# Side-chain replacements in a minibinder against a molybdenum cofactor biosynthesis protein

The starting design was a 64-residue, three-helix minibinder modelled against a bacterial molybdenum cofactor biosynthesis protein. All structures and binding effects described here were computed, and none was measured.

Target sequence: MKKHILKINDVKAAVLTCSDKGSRGLRRDTAGPAVEKTLSRLQSSGLDVKITARLILPDERKQIGAMLKKWCDTGIADVIFTVGGTGMGPRDCAPEATRDVMDKLCPGIPELIRWESFKITKHAALSRATAGIRKKTLIINLPGSQKAARQTSAALLAILPHAVELLRGHTEH

Starting binder: MKTFGELTDEELDEYLDERIAAWQEYKKLREIDISEEEKEKRNQEFQDKQAEIMRKYEELLNER

The binder's second helix supplied most of the interface. Its L12, Y15, L16 and I20 lay along a target helix bearing K62, Q63, A66, M67 and K70, while D9, D13 and D17 formed salt bridges with those lysines. Further along, R19 and W23 hydrogen-bonded to the backbone of a target strand, at I56 and R54 respectively. Near the binder's N-terminus, F4 rested on target Q63, and G5 and L7 made backbone hydrogen bonds with target K62.

Each candidate was built from the incumbent, the best design so far, and compared with it.

## W23→F

W23→F yielded a looser predicted binder. The tryptophan had covered target T52 through L55 and hydrogen-bonded to the R54 backbone, whereas the candidate could not be placed reliably. Phenylalanine is smaller and lacks the indole NH, which may have mattered in this starting interface.

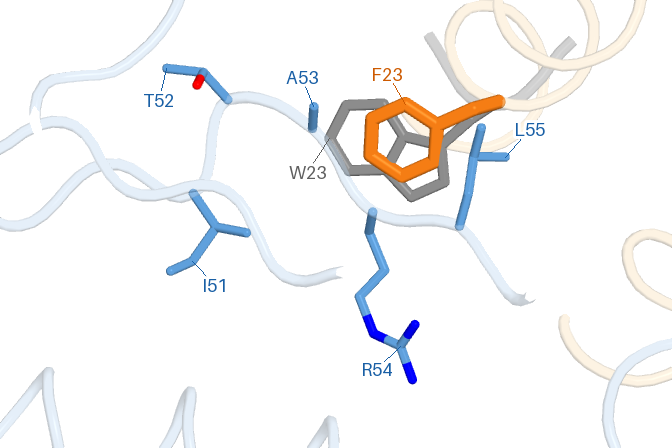
W23→F beside target I51 through L55, with the old side chain gray, the new one orange and target residues blue. In every panel, a dashed line is a polar contact in that particular model; some don't hold up in repeat predictions, and the text doesn't count them.

## M54→H

The binder carrying M54→H showed no change in predicted affinity. Methionine had only grazed target S23, while histidine packed against S23, R24 and P58. Binder Y15 and W23 lost hydrogen bonds and D13 its salt bridge, possibly offsetting the added packing. The replacement was not kept.

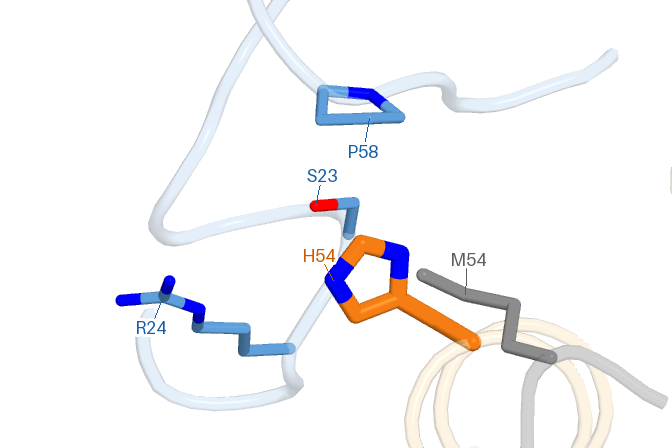
M54→H with target S23, R24 and P58.

## Y15→R and R19→K

For Y15→R with R19→K, the model expected binding to hold. R15 preserved tyrosine's hydrogen bond to target Q63 but not its packing. K19 retained the bond to the target's I56 backbone and added packing on L55 and L57. Gains and losses may have cancelled, and the incumbent stayed.

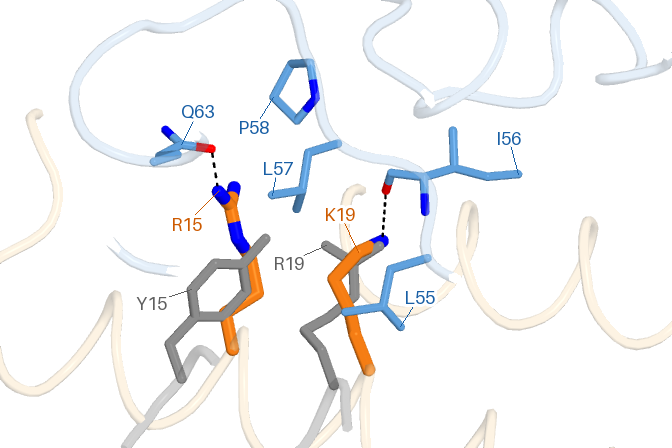
Y15→R and R19→K with target L55 through P58 and Q63.

## F4→L and L7→F

After F4→L and L7→F, the modelled interface was plausibly less stable. The original residues had engaged target Q63 and K62, but the candidate had no dependable pose. Moving the aromatic ring may have disturbed this end of the binder, though neither replacement could be blamed individually.

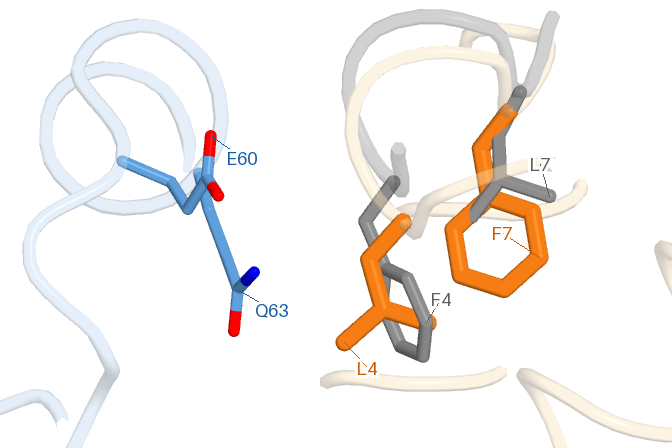
F4→L and L7→F near target E60 and Q63.

## D17→P

D17→P produced a much looser predicted binder. The aspartate had paired with target K70, and without it no convincing complex emerged. Besides removing the charge, proline cannot donate a backbone hydrogen bond, so it probably distorted the main binding helix.

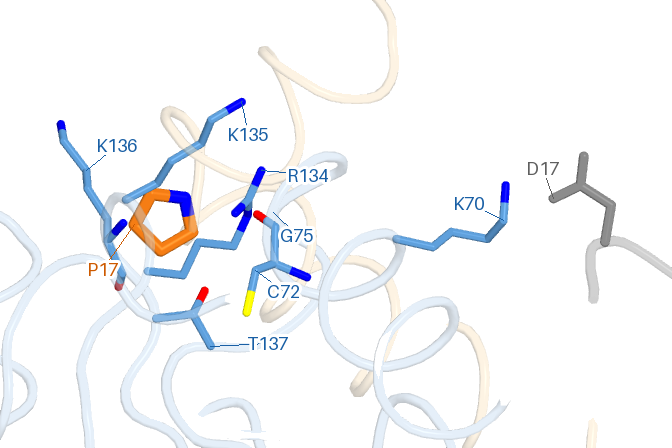
D17→P laid onto the earlier design's pose, near target K70, C72, G75 and R134 through T137.

## Q50→W

With Q50→W, predicted affinity dropped relative to the incumbent. Glutamine had only brushed target L55, and the tryptophan candidate's placement was uncertain. A light contact need not mean spare room, and the indole may have been too bulky.

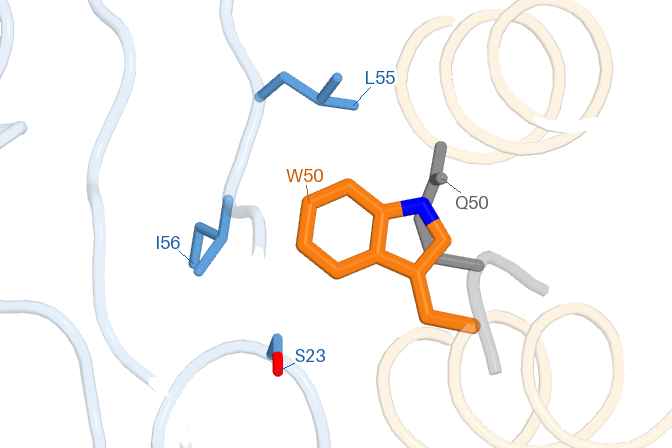
Q50→W with target S23, L55 and I56.

## G5→K and N43→E

For G5→K with N43→E, the model expected binding to rise. K5 kept glycine's backbone hydrogen bond to target K62. N43 had lacked a steady partner, but E43 formed a salt bridge with target R54 and packed on R28. Nearby, binder Q47 gained a hydrogen bond to the target's D29 backbone.

An acid between two arginines was an appealing explanation, although the replacements were not tested separately. This candidate became the incumbent.

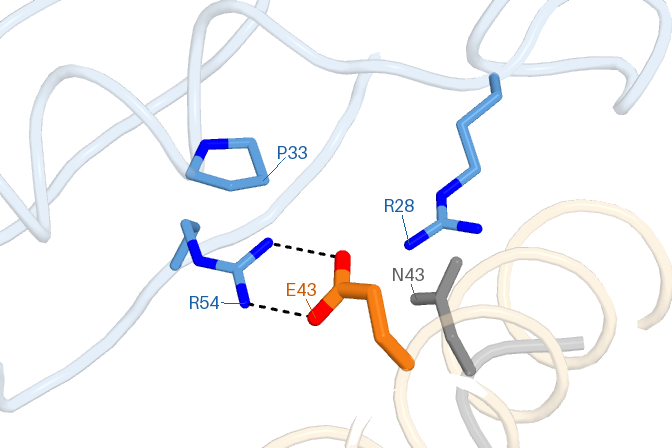
N43→E with target R28, P33 and R54.

## E40→K and A51→G

The predicted interface after E40→K and A51→G was far less stable. E40 had formed a salt bridge with target R28, which lysine scarcely reached. A51 had packed on target R24, while glycine only skimmed S23 through G25. Both the charge reversal and glycine's tendency to loosen a helix could have contributed.

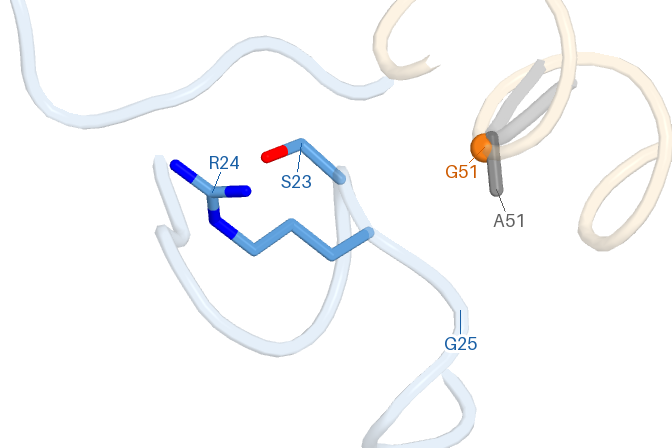
A51→G with target S23, R24 and G25.

## A51→M

A51→M gave a weaker binder in the model. Methionine packed on target R24 as alanine had, but binder F4, R19 and E43 lost packing elsewhere. Together with the glycine candidate, this suggested that alanine's compact, helix-friendly methyl suited the position.

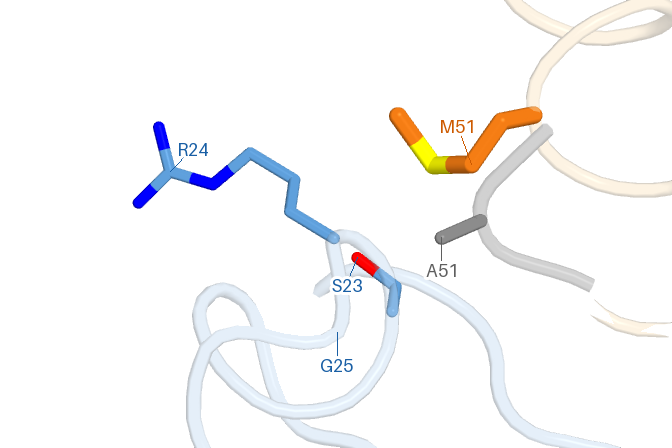
A51→M with target S23, R24 and G25.

## Y15→F and M54→H

The binder carrying Y15→F and M54→H gained predicted affinity. F15 gave up the hydrogen bond to target Q63 but packed on both Q63 and L57, a fitting setting for a nonpolar ring. H54 kept the packing that methionine now made on target S23, R24 and P58, and added a hydrogen bond to S23. Binder R19 also bonded to that serine.

M54→H had been neutral earlier, so the gain might have come from F15, the pairing or the changed background. Both replacements were carried forward.

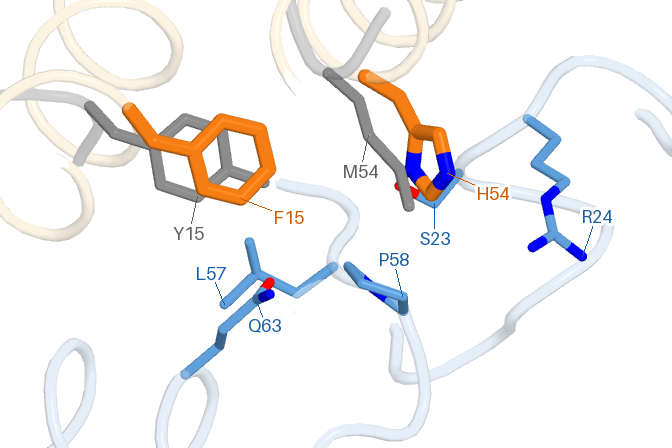
Y15→F and M54→H with target S23, R24, L57, P58 and Q63.

## Q47→K

For Q47→K, the model expected binding to fall sharply. Glutamine had packed on target D29 and I56 and hydrogen-bonded to the D29 backbone. The lysine candidate found no well-defined pose. The neutral amide probably made a specific fit that lysine could not reproduce, particularly near target R28.

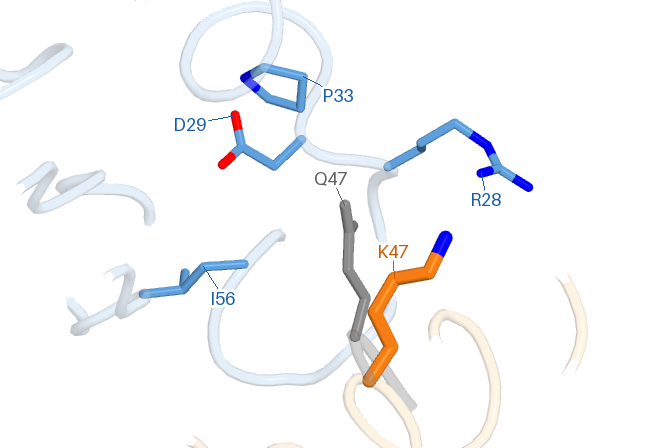
Q47→K with target R28, D29, P33 and I56.

## F46→W

After F46→W, the modelled interface was plausibly as stable as before. Phenylalanine had lightly touched target R54 and L55, whereas tryptophan packed on both and on I56. The extra contact brought no evident benefit, and F46 stayed.

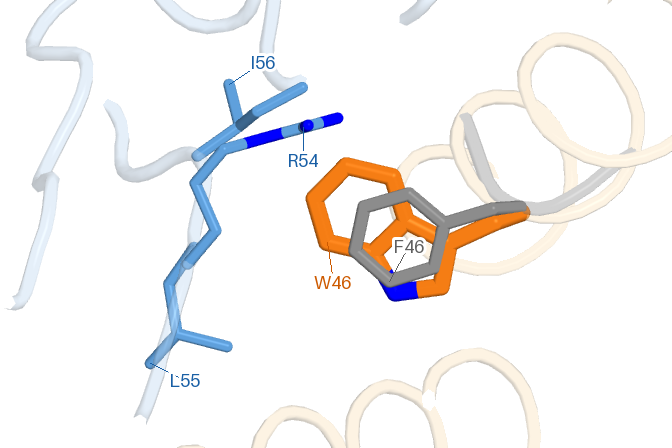
F46→W with target R54, L55 and I56.

## K5→G and F46→Y

K5→G with F46→Y yielded a binder predicted to match the incumbent. K5 no longer had a steady target contact, and glycine merely grazed target E60 and Q63. Y46 replaced phenylalanine's light touch with a hydrogen bond to the target's R54 backbone, while binder R19 and A51 lost some packing. Both positions appeared tolerant, and neither replacement was adopted.

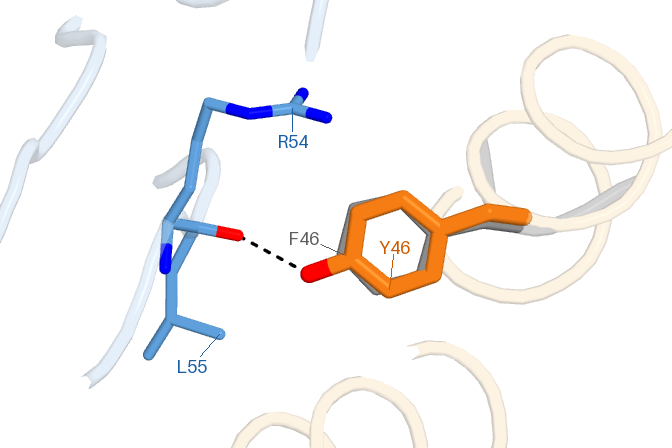
F46→Y with target R54 and L55.

## D9→W and Y26→Q

The binder carrying D9→W and Y26→Q showed a large loss of predicted affinity. D9 had paired with target K62, and Y26 had lightly touched target R54. Neither new residue held a target contact. The broken salt bridge was an uncertain culprit, since an earlier incumbent had managed without it.

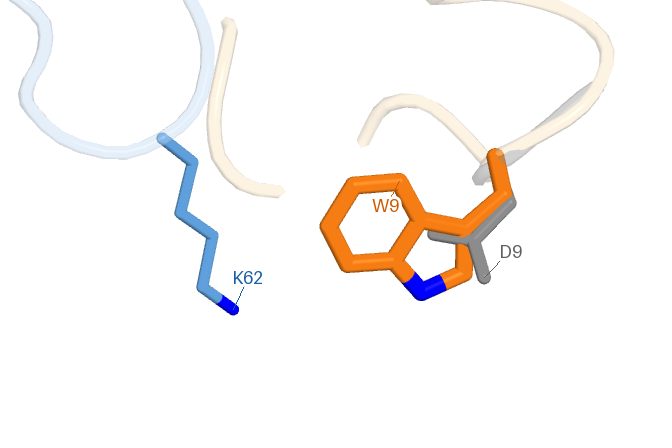
D9→W near target K62.

## Y26→R

For Y26→R, the model expected a steep fall in binding. Where tyrosine had grazed target R54, arginine brought a like charge close, although a similar proximity involving binder R30 disappeared. Repulsion could not explain the glutamine candidate as well. Both removed the tyrosine ring, which may have supported the binder's shape in ways the contacts did not reveal.

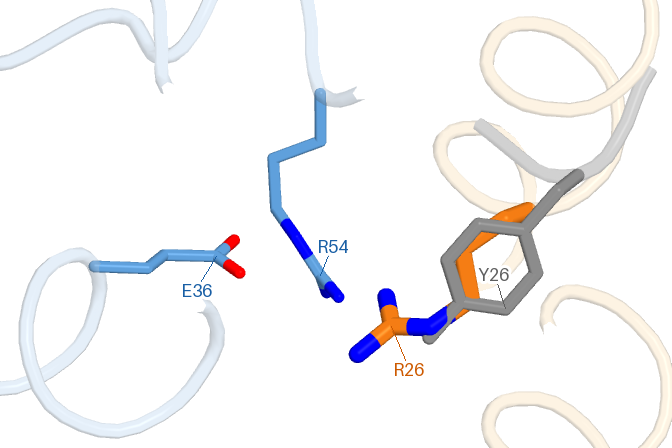
Y26→R with target E36 and R54.

## F46→W and Q47→L

After F46→W and Q47→L, the modelled interface was much less stable. W46 packed on target R54, but L47 lost glutamine's hold on target D29 and only brushed R28 and I56. F46→W alone had been neutral on this incumbent, which pointed to Q47→L. As with lysine, the missing amide was the likely cause.

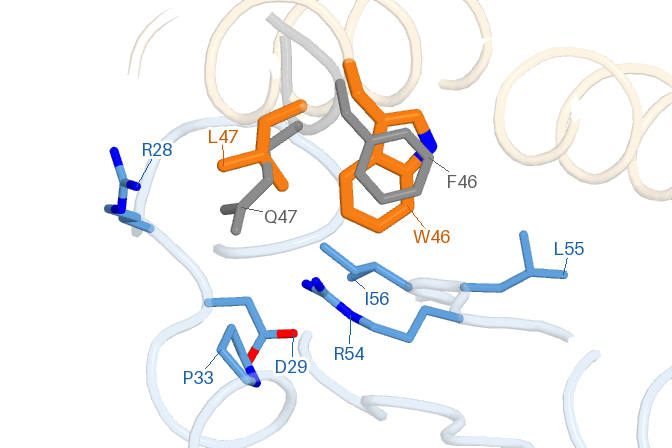
F46→W and Q47→L with target R28, D29, P33 and R54 through I56.

## R19→K

R19→K yielded a tighter predicted binder and became the incumbent. Like arginine, lysine packed on target L55 and L57 and hydrogen-bonded to S23 and the I56 backbone. Elsewhere, binder F4 gained a backbone hydrogen bond with target Q63, and F46 settled onto target R54. The slimmer side chain may have allowed closer seating, but its own contacts did not explain the gain.

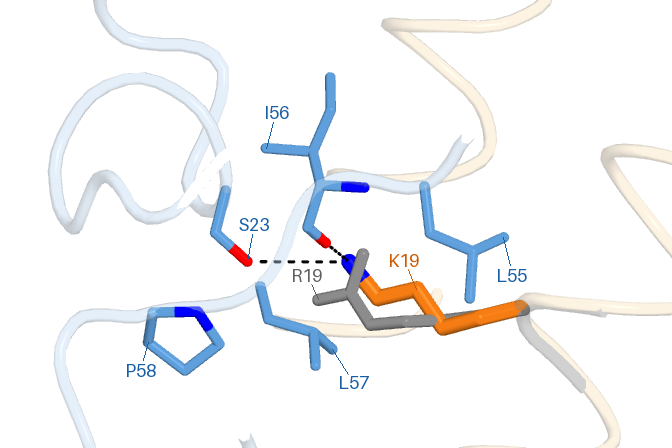
R19→K with target S23 and L55 through P58.

## L7→M

With L7→M, predicted affinity rose over the incumbent's. Leucine by then made only glancing contact with target K62 and Q63. M7 packed on Q63 and restored the backbone hydrogen bond with K62. Its flexible, unbranched side chain perhaps let the binder's loop lie closer. The replacement was kept.

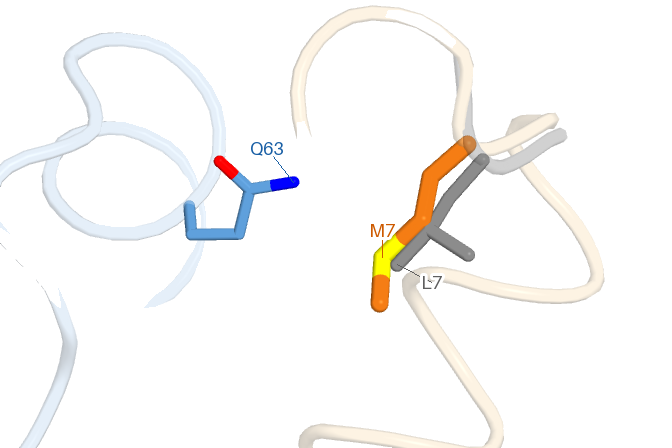
L7→M beside target Q63.

## W23→F and R42→L

For W23→F with R42→L, the model expected binding to hold. F23 still packed on target T52 through R54 but lost tryptophan's contact with I51 and its hydrogen bond to the T52 backbone. Neither residue at binder position 42 engaged the target. A better-anchored interface may have absorbed the previously harmful W23→F, though compensation by L42 was not excluded. The incumbent stayed.

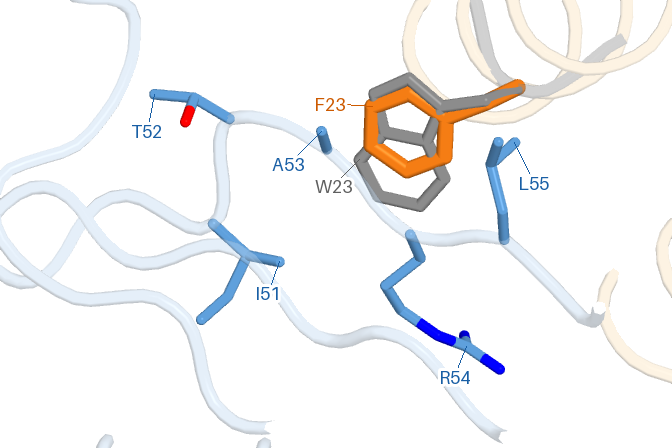
W23→F with target I51 through L55.

## The resulting design

The best design combined G5→K, L7→M, Y15→F, R19→K, N43→E and M54→H. It had a confidently modelled interface and far better predicted binding than the start.

Final binder: MKTFKEMTDEELDEFLDEKIAAWQEYKKLREIDISEEEKEKREQEFQDKQAEIHRKYEELLNER

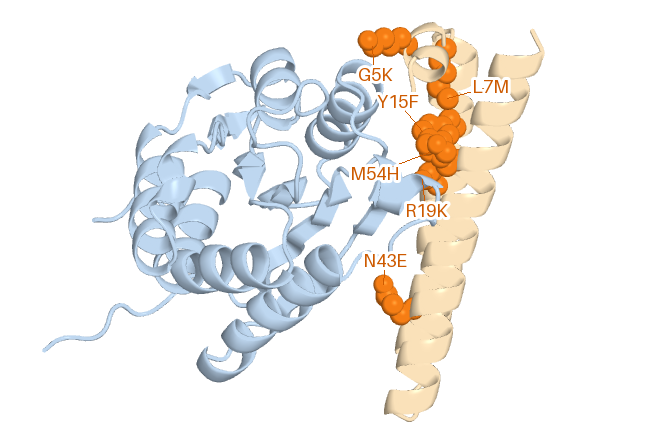
The final complex, with the target pale blue, the binder pale orange and side chains that differ from the start as orange spheres.

## What this target wants from a binder

The predictions favored nonpolar side chains at binder positions 4, 7, 12, 15, 16 and 20, covering target L57 and the helix from K62 to K70, with methionine preferred over leucine at 7. An aromatic at 23, most safely tryptophan, covered the target strand.

Polar groups were favored where they had specific partners: binder Q47 at the target's D29 backbone, K19 at the I56 backbone and S23, and H54 at S23. Acids at binder positions 17, 40, 43 and 58 complemented target K70, R28, R54 and R24, respectively.

The predictions argued against proline in the main helix, bulk at binder positions 50 and 51, replacing Q47 or Y26, and, more tentatively, positive charge facing the target's arginines. Position 46 accepted different aromatics, but added contact there did not improve predicted binding.